# Substitutions in a nanobody against an archaeal DUF1059 protein

An aspartate on a helix of the target, an archaeal DUF1059 domain-containing protein, stood out at this site: the starting nanobody's CDR3 loop met it with a salt bridge, hydrogen bonds and close packing. All structures and binding effects described here were computed, and none were measured.

Target sequence: MAYKFSCRDTGLDCDFKAEAETMDELMPKIAEHGKQAHDMAEISDETMQKVKAAITEEPKNESESDKKE

Starting nanobody: EVQLVESGGGLVRAGGSLRLSCAASLRIFEFEEWIAGWFRQDPGKEREFVAAINGRTDRTSYPDSVKGRFTISKDNARNAVYLQMNNLKPEDTAVYYCAVLLRDALRRKWYFYWGQGTQVTVSS

Computed backbone of the complex, before any changes:
């Protein structure tokens, strides 16, 4: 499972994008960006719900290596 | 008010090992939802994710660049998080930062903290 996030999908004018295999990896990346780029030292539950709603889940079965049989 | 203090960095030869420690002034392990992690940064570059541990599930996560070499762990009694780094390579050279994302359910807010960093230098 792959998780993807785009800051622009939360309604901000921001090009930040992140992806990770787990939510435990992705969420700290997003929080770091929010603190660094948007000065968000505290994040309300409401804002965090908007962040989570903008995260998409994708299967990890990519076809880049299509050489299998 | 929350302080995260990293230690254990230094100079080591390629192939060597270091253990980083992150001591927290807040008892993060008493929160129901938290994630602790390590990031690293070369000068002039963006911070890179290195490891995470989920405080509720004990699940760990690593990027492919460090899998099998680095291990994140926690010690509730010492209120600390560790990063064991084995088989170090020159490309592991960076400032390493401890970070914590936690939720205060009573206040309905999330907080993100990181420390001042500790330098790790791996010589060939």
């Amino acid at each position: 499972m792959a998780y993807k996030f785009s800051c622009r999908d939360t309604g901000l004018d921001c090009d930040f994008k992140a992806e990770a295999e787990t939510m435990d990896e992705l969420m700290p990346k997003i929080a770091e960006h929010g603190k660094q780029a948007h000065d968000m030292a505290e994040i309300s539950d409401e804002t965090m719900q908007k962040v989570k709603a903008a995260i998409t889940e994708e299967p990890k079965n990519e076809s880049e290596s299509d050489k299998k049989e | 008010e929350v302080q995260l203090v990293e230690s254990g960095g230094g100079l080591v030869r390629a192939g060597g090992s270091l253990r980083l420690s992150c001591a927290a002034s807040l008892r993060i392990f008493e929160f129901e939802e938290w994630i602790a992690g390590w990031f690293r940064q070369d000068p002039g570059k963006e911070r890179e994710f290195v490891a995470a541990i989920n405080g509720r599930t004990d699940r760990t996560s690593y990027p492919d660049s460090v899998k099998g070499r680095f291990t994140i762990s926690k010690d509730n009694a010492r209120n600390a998080v560790y990063l064991q780094m084995n088989n170090l390579k020159p490309e592991d050279t960076a400032v390493y930062y401890c970070a914590v994302l936690l939720r205060d359910a009573l206040r309905r807010k999330w907080y993100f903290y990181w420390g001042q960093g500790t330098q790790v230098t791996v010589s060939s």

Numbering runs sequentially along each chain, without an antibody scheme. Substitutions are always in the binder, and each design was compared with the parent sequence, the best one so far.

## Ser61Thr + Tyr111Phe

One would expect Ser61Thr + Tyr111Phe to bind about as tightly as the parent sequence. In CDR2, threonine replaced serine's hydrogen bond to target Thr22 with packing. In CDR3, phenylalanine lay against target Glu42 as tyrosine had, suggesting that the hydroxyl was dispensable.

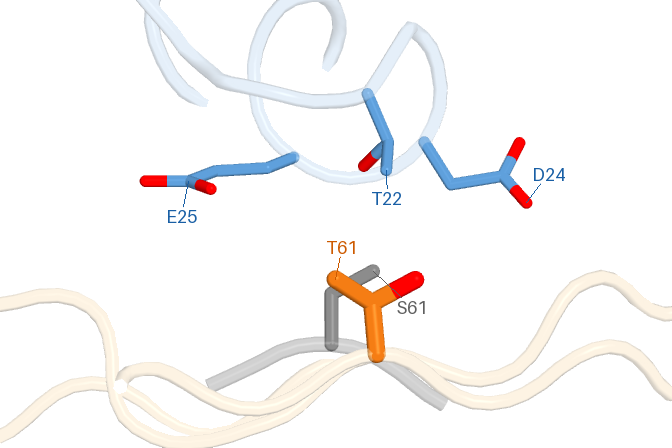
Ser61Thr near target Thr22, Asp24 and Glu25, with the old side chain gray, the new one orange and target residues blue. Dashes in these pictures mark polar contacts in a single prediction; the text goes by what most predictions agree on, which may be fewer bonds.

## Ile35Pro + Trp110Met

Basically, Ile35Pro + Trp110Met pushed predicted binding far downward, leaving no reliable pose. Ile35 in CDR1 had touched target Asp24 and Pro28. Trp110 in CDR3 had paired backbones with target Ile43, hydrogen-bonded to Asp45 and rested on Met48. Proline may have distorted CDR1, or methionine may have been a poor replacement for the broad indole ring.

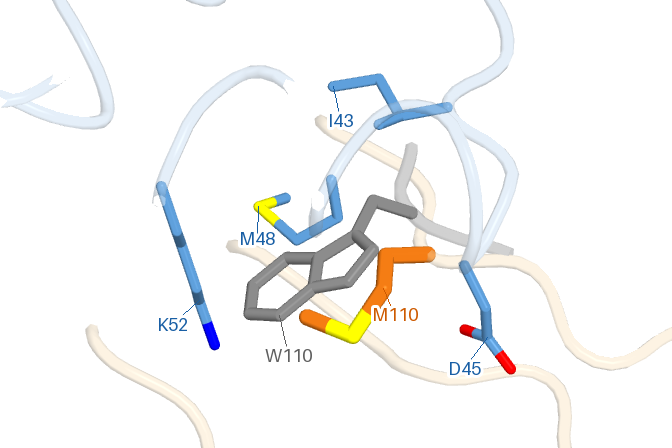
Trp110Met beside target Ile43, Asp45 and Met48.

## Arg108His + Trp110Tyr

The modelled interaction of Arg108His + Trp110Tyr kept roughly the strength of the parent sequence. His108 in CDR3 retained the backbone hydrogen bond to target Asp45, a bond that needs no particular side chain. Tyr110 lost tryptophan's hydrogen bond to Asp45 but preserved its packing and backbone pairing, so another aromatic ring could apparently serve.

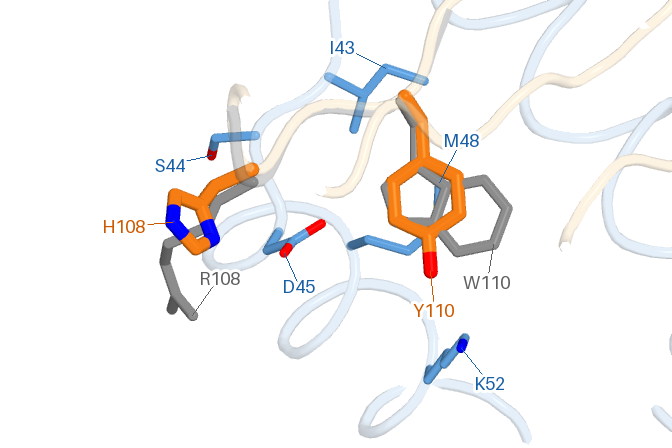
Arg108His and Trp110Tyr near target Ile43, Asp45 and Met48.

## Asn54Thr + Arg103Ile

One would expect Asn54Thr + Arg103Ile to bind far more weakly than the parent sequence, and no dependable pose emerged. Asn54 in CDR2 had hydrogen-bonded to target Asp24, while Arg103 in CDR3 had formed a salt bridge with target Asp45. Threonine is shorter than asparagine and isoleucine is uncharged, so both aspartates may have lost their partners.

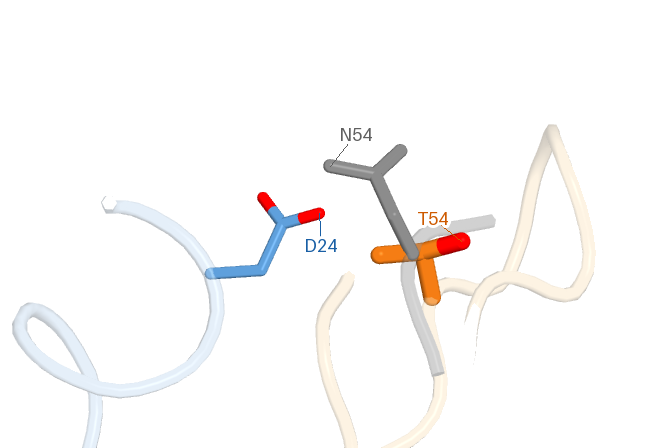
Asn54Thr beside target Asp24.

## Leu101Ile + Trp110Ile

Leu101Ile + Trp110Ile drove predicted binding sharply downward. Leu101 in CDR3 had nestled against Met27 and Ala31 on a target helix. Isoleucine branches closer to the backbone and cannot mimic an aromatic ring at position 110, but with the pose uncertain, neither explanation could be singled out.

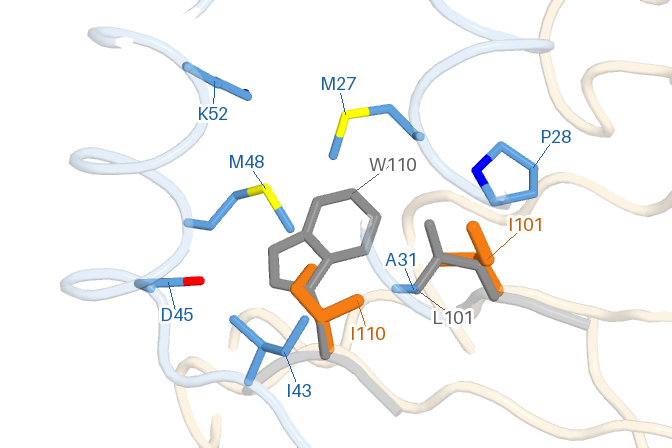
Leu101Ile and Trp110Ile near target Met27, Ala31, Asp45 and Met48.

## Ala52Leu + Leu101Ser + Lys109Arg + Phe112His

The interaction of Ala52Leu + Leu101Ser + Lys109Arg + Phe112His was predicted to lose much of its strength, with no settled pose. Ala52 in CDR2 had grazed target Asp24, and Lys109 in CDR3 had formed a salt bridge with Glu42. Phe112, also in CDR3, had covered target Pro28, Ala31, Glu32 and Lys35. Polar residues at 101 and 112 plausibly suited this partly nonpolar helix face poorly.

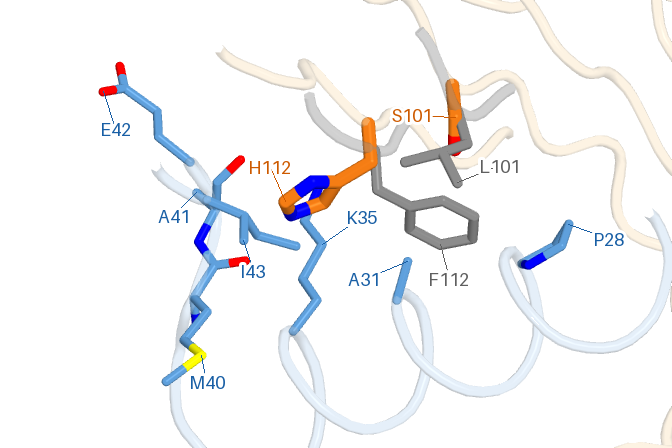
Leu101Ser and Phe112His, laid onto the earlier design's pose, near target Pro28, Ala31 and Lys35.

## Ile35Leu + Tyr113Met

One would expect Ile35Leu + Tyr113Met to bind about as well as the parent sequence. Leucine, equal in size to isoleucine, maintained the packing on target Asp24 and Pro28. Methionine in CDR3 brushed target Lys35 as lightly as tyrosine had. The binder's framework Trp114 lost contact with target Gln36, at no evident cost.

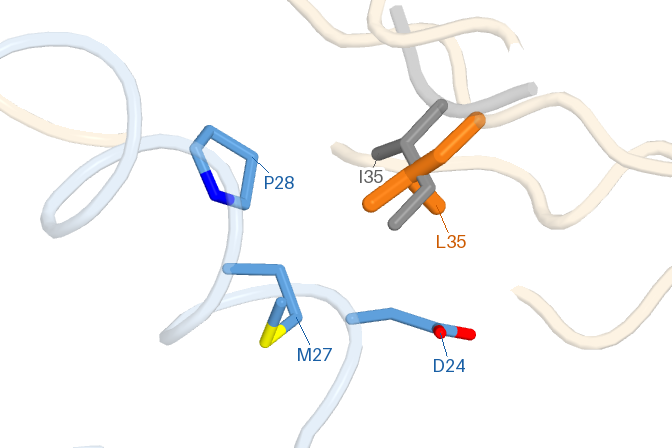
Ile35Leu beside target Asp24, Met27 and Pro28.

## Ile35Thr + Asn54Leu + Arg59Val + Trp110Ile

Basically, Ile35Thr + Asn54Leu + Arg59Val + Trp110Ile sent computed binding far downward, without a credible pose. Arg59 in CDR2 had only skimmed target Asp24. The likelier costs were reduced nonpolar bulk at 35, a side chain unable to hydrogen-bond at 54, and the missing ring at 110.

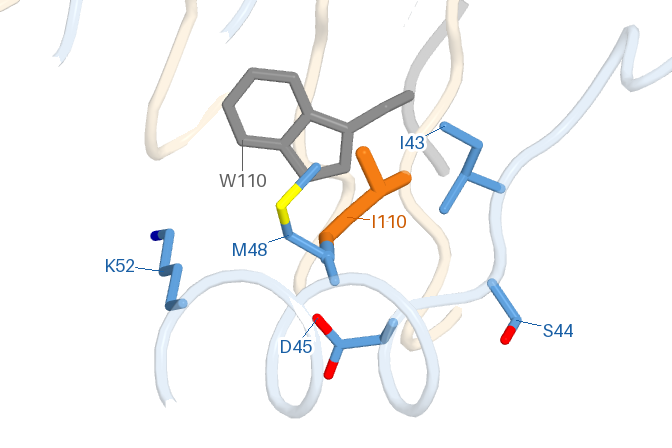
Trp110Ile near target Ile43, Asp45 and Met48.

## Ile35Val + Ser61Leu + Arg103Lys + Tyr113Asn

The modelled interaction of Ile35Val + Ser61Leu + Arg103Lys + Tyr113Asn lost a great deal of strength, and its pose was unresolved. Valine offered less surface to target Pro28, and leucine added bulk beside target Thr22. Lysine preserved the charge that had met target Asp45, but that did not rescue this combination.

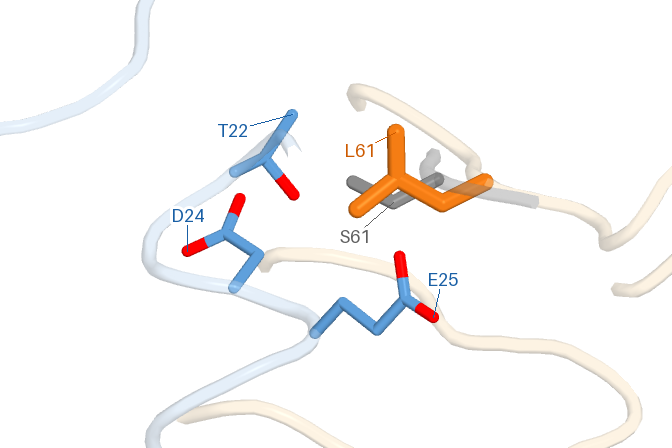
Ser61Leu near target Thr22, Asp24 and Glu25.

## Arg59Asn + Tyr111Pro

One would expect Arg59Asn + Tyr111Pro to bind much like the parent sequence. Asn59 stayed marginal to target Asp24, and proline gave up the ring's packing on target Glu42. Other changes may have compensated: binder Arg107 gained a salt bridge to Glu42, Ile35 reached target Met27 and Trp110 packed on target Ile43, although Trp114 left Gln36.

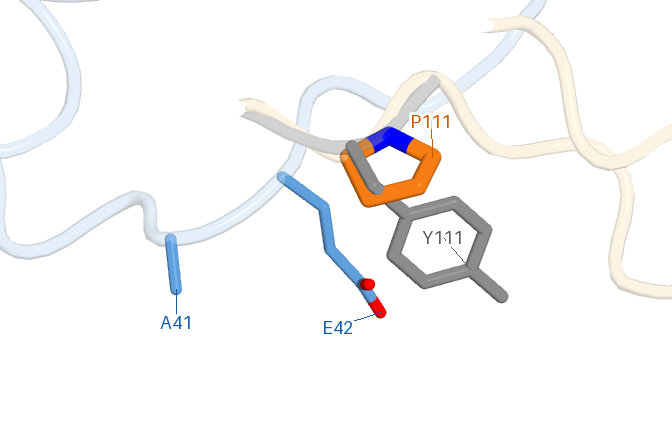
Tyr111Pro beside target Ala41 and Glu42.

## Ala52Gly + Leu101Phe + Tyr111Ile + Phe112Thr

Ala52Gly + Leu101Phe + Tyr111Ile + Phe112Thr pushed predicted binding downward. Phe101 additionally reached target Met48, and Ile111 still lay on Glu42, while Gly52 lost its faint touch with Asp24. The small Thr112 gave up both the helix packing and the backbone hydrogen bond to target Lys35, perhaps the main cost.

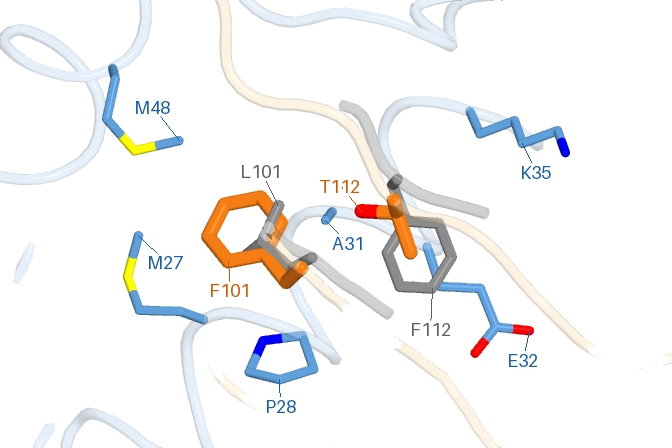
Leu101Phe and Phe112Thr near target Met27, Ala31, Lys35 and Met48.

## Leu101Trp + Trp110Tyr

The predicted interaction of Leu101Trp + Trp110Tyr lost strength against the parent sequence. Trp101 kept target Met27 but exchanged Ala31 for Met48, and Tyr110 again lacked the hydrogen bond to target Asp45. Because Tyr110 had been tolerated alongside His108, an oversized residue at 101 was the likelier cause.

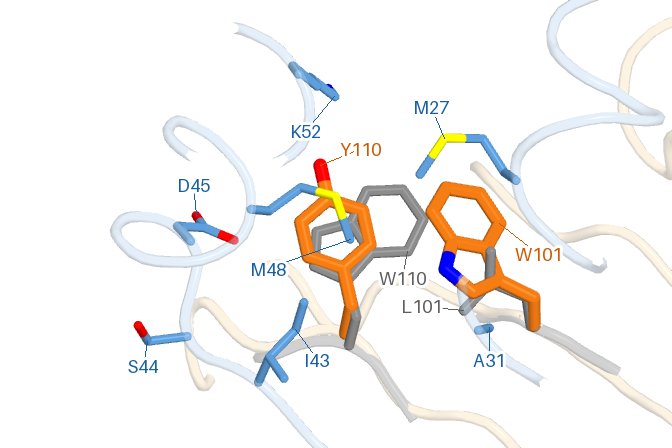
Leu101Trp and Trp110Tyr near target Met27, Ala31, Asp45 and Met48.

## Asn54Ser + Arg59Ser + Arg103Leu + Phe112Leu

One would expect Asn54Ser + Arg59Ser + Arg103Leu + Phe112Leu to bind much more weakly than the parent sequence. No trustworthy pose was found. The partners of target Asp24 and Asp45 had again changed together, and two positive charges had gone from a binder facing an acidic surface. Leu112 could not be judged separately.

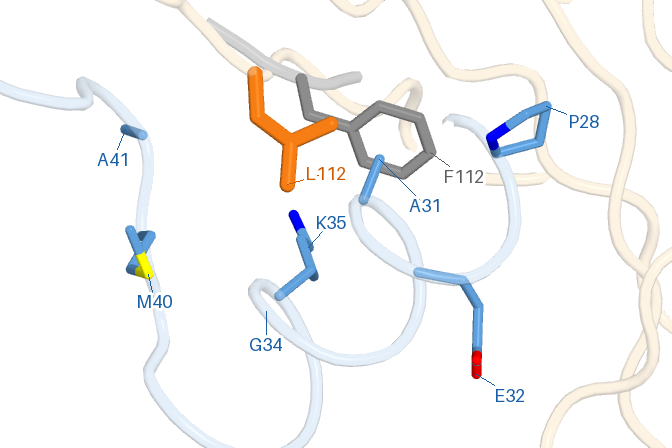
Phe112Leu near target Pro28, Ala31, Glu32 and Lys35.

## Asn54His + Ser61Lys + Trp110Tyr + Phe112Met

Basically, Asn54His + Ser61Lys + Trp110Tyr + Phe112Met pulled predicted binding steeply downward, with no convincing pose. Histidine may not have reproduced asparagine's hydrogen bond to target Asp24, and lysine may have crowded target Thr22. Both aromatic residues that had gripped the target at 110 and 112 changed too, obscuring the cause.

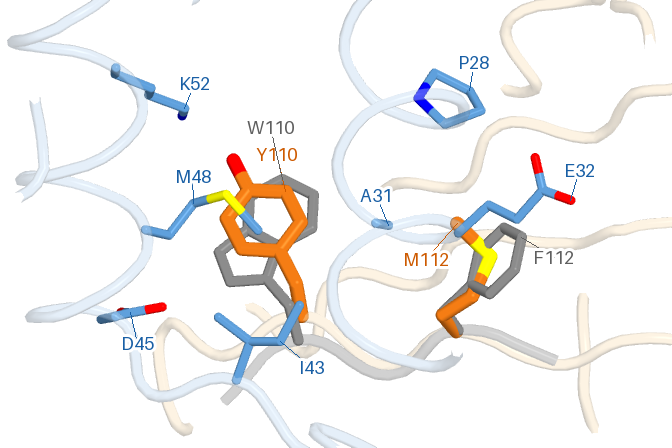
Trp110Tyr and Phe112Met, laid onto the earlier design's pose, near target Pro28, Ala31, Asp45 and Met48.

## Lys109Ser + Phe112Ile

The modelled interaction of Lys109Ser + Phe112Ile gained strength over the parent sequence. Ser109 replaced the salt bridge to target Glu42 with a hydrogen bond. Ile112 held on to target Pro28, Ala31 and Lys35, including the backbone hydrogen bond, but released Glu32, which gained a hydrogen bond from binder Trp114. Packing of Arg108 on target Asp45 and of Trp114 on Gln36 was lost.

The compact isoleucine may have made room for the new bond to Glu32, though neither substitution was tested alone. Both were carried forward as the new parent sequence.

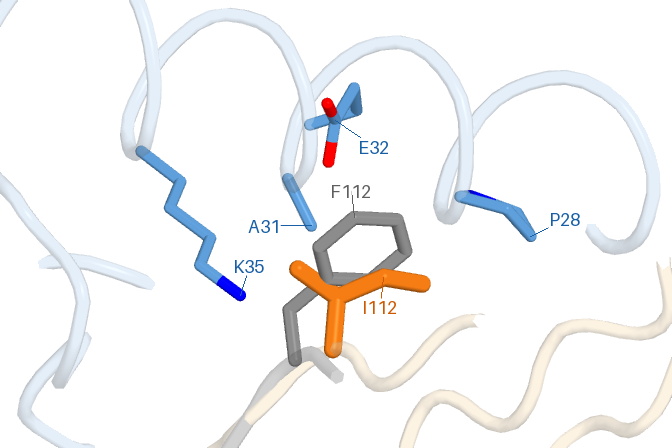
Phe112Ile beside target Pro28, Ala31, Glu32 and Lys35.

## Phe31Ala + Asp58Gly + Arg59Gln + Ser61Pro

One would expect Phe31Ala + Asp58Gly + Arg59Gln + Ser61Pro to bind more tightly than the new parent sequence. Binder positions 31 (CDR1) and 58 (CDR2) had no stable target contact before or after, and Gln59 remained peripheral to target Asp24. Pro61 gave up the hydrogen bond to target Thr22 but packed on both Thr22 and Asp24.

A compact, rigid ring may have suited this spot, and removing Asp58 may have eased repulsion from the acidic target. The contributions could not be separated, and all four substitutions joined the parent sequence.

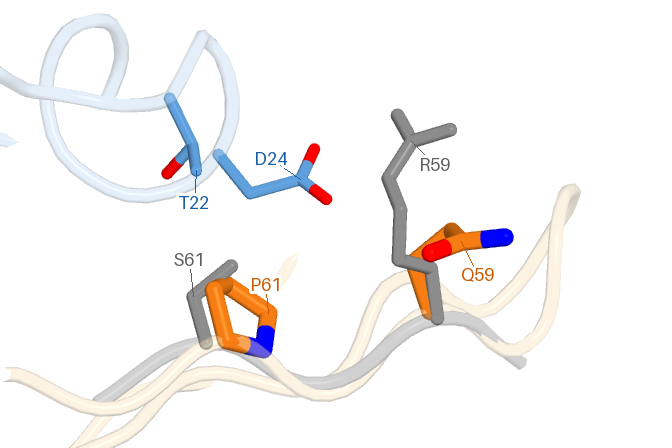
Arg59Gln and Ser61Pro near target Thr22 and Asp24.

## Asp104Asn + Tyr113Asn

Asp104Asn + Tyr113Asn pushed predicted binding far downward. Neither CDR3 position made a lasting target contact before or after, so contacts did not explain the drop. These residues may have helped shape the loop itself.

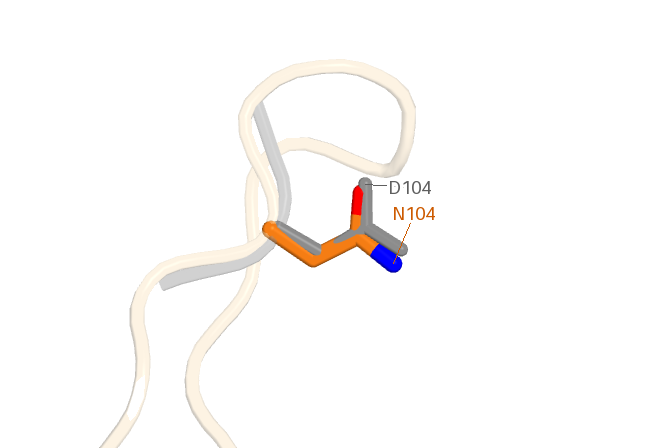
Asp104Asn, with no target residue close enough to be drawn.

## The resulting nanobody

The best design was Phe31Ala + Asp58Gly + Arg59Gln + Ser61Pro + Lys109Ser + Phe112Ile. It was predicted to bind far better than the starting nanobody, with moderate confidence in its interface.

Final sequence: EVQLVESGGGLVRAGGSLRLSCAASLRIFEAEEWIAGWFRQDPGKEREFVAAINGRTGQTPYPDSVKGRFTISKDNARNAVYLQMNNLKPEDTAVYYCAVLLRDALRRSWYIYWGQGTQVTVSS

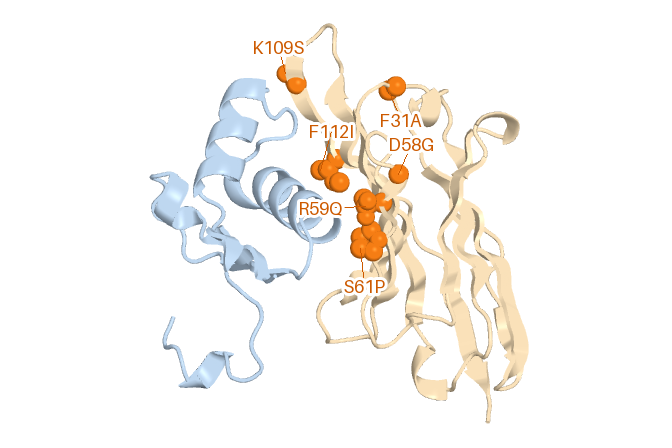
The whole final complex, with the target pale blue, the binder pale orange and side chains differing from the start as orange spheres.

## What this target wants from a binder

The predictions favored keeping specific partners for the target's aspartates: Asn54 for Asp24 and Arg103 for Asp45. Every design that replaced either fared far worse, though always alongside other substitutions. They also favored backbone pairing of binder positions 108 and 110 with target Asp45 and Ile43, with an aromatic ring at 110 resting on Met48. Tryptophan was the safest choice there.

Along the target helix from Asp24 to Lys35, the models favored medium-sized nonpolar side chains: isoleucine or leucine at binder position 35, leucine at 101 and isoleucine at 112. Framework Phe39 and Phe49 added packing, and Trp114 hydrogen-bonded to target Glu32. The best design also placed proline at 61 against target Thr22 and serine at 109 against Glu42, while positions 59 and 111 tolerated varied side chains.

The predictions argued against combinations with smaller residues at 35, long ones at 61, polar or bulky ones at 101, polar ones at 112, or nonaromatic ones at 110. Both designs with Asn113 also fared far worse, so even CDR3 positions with little target contact deserve caution.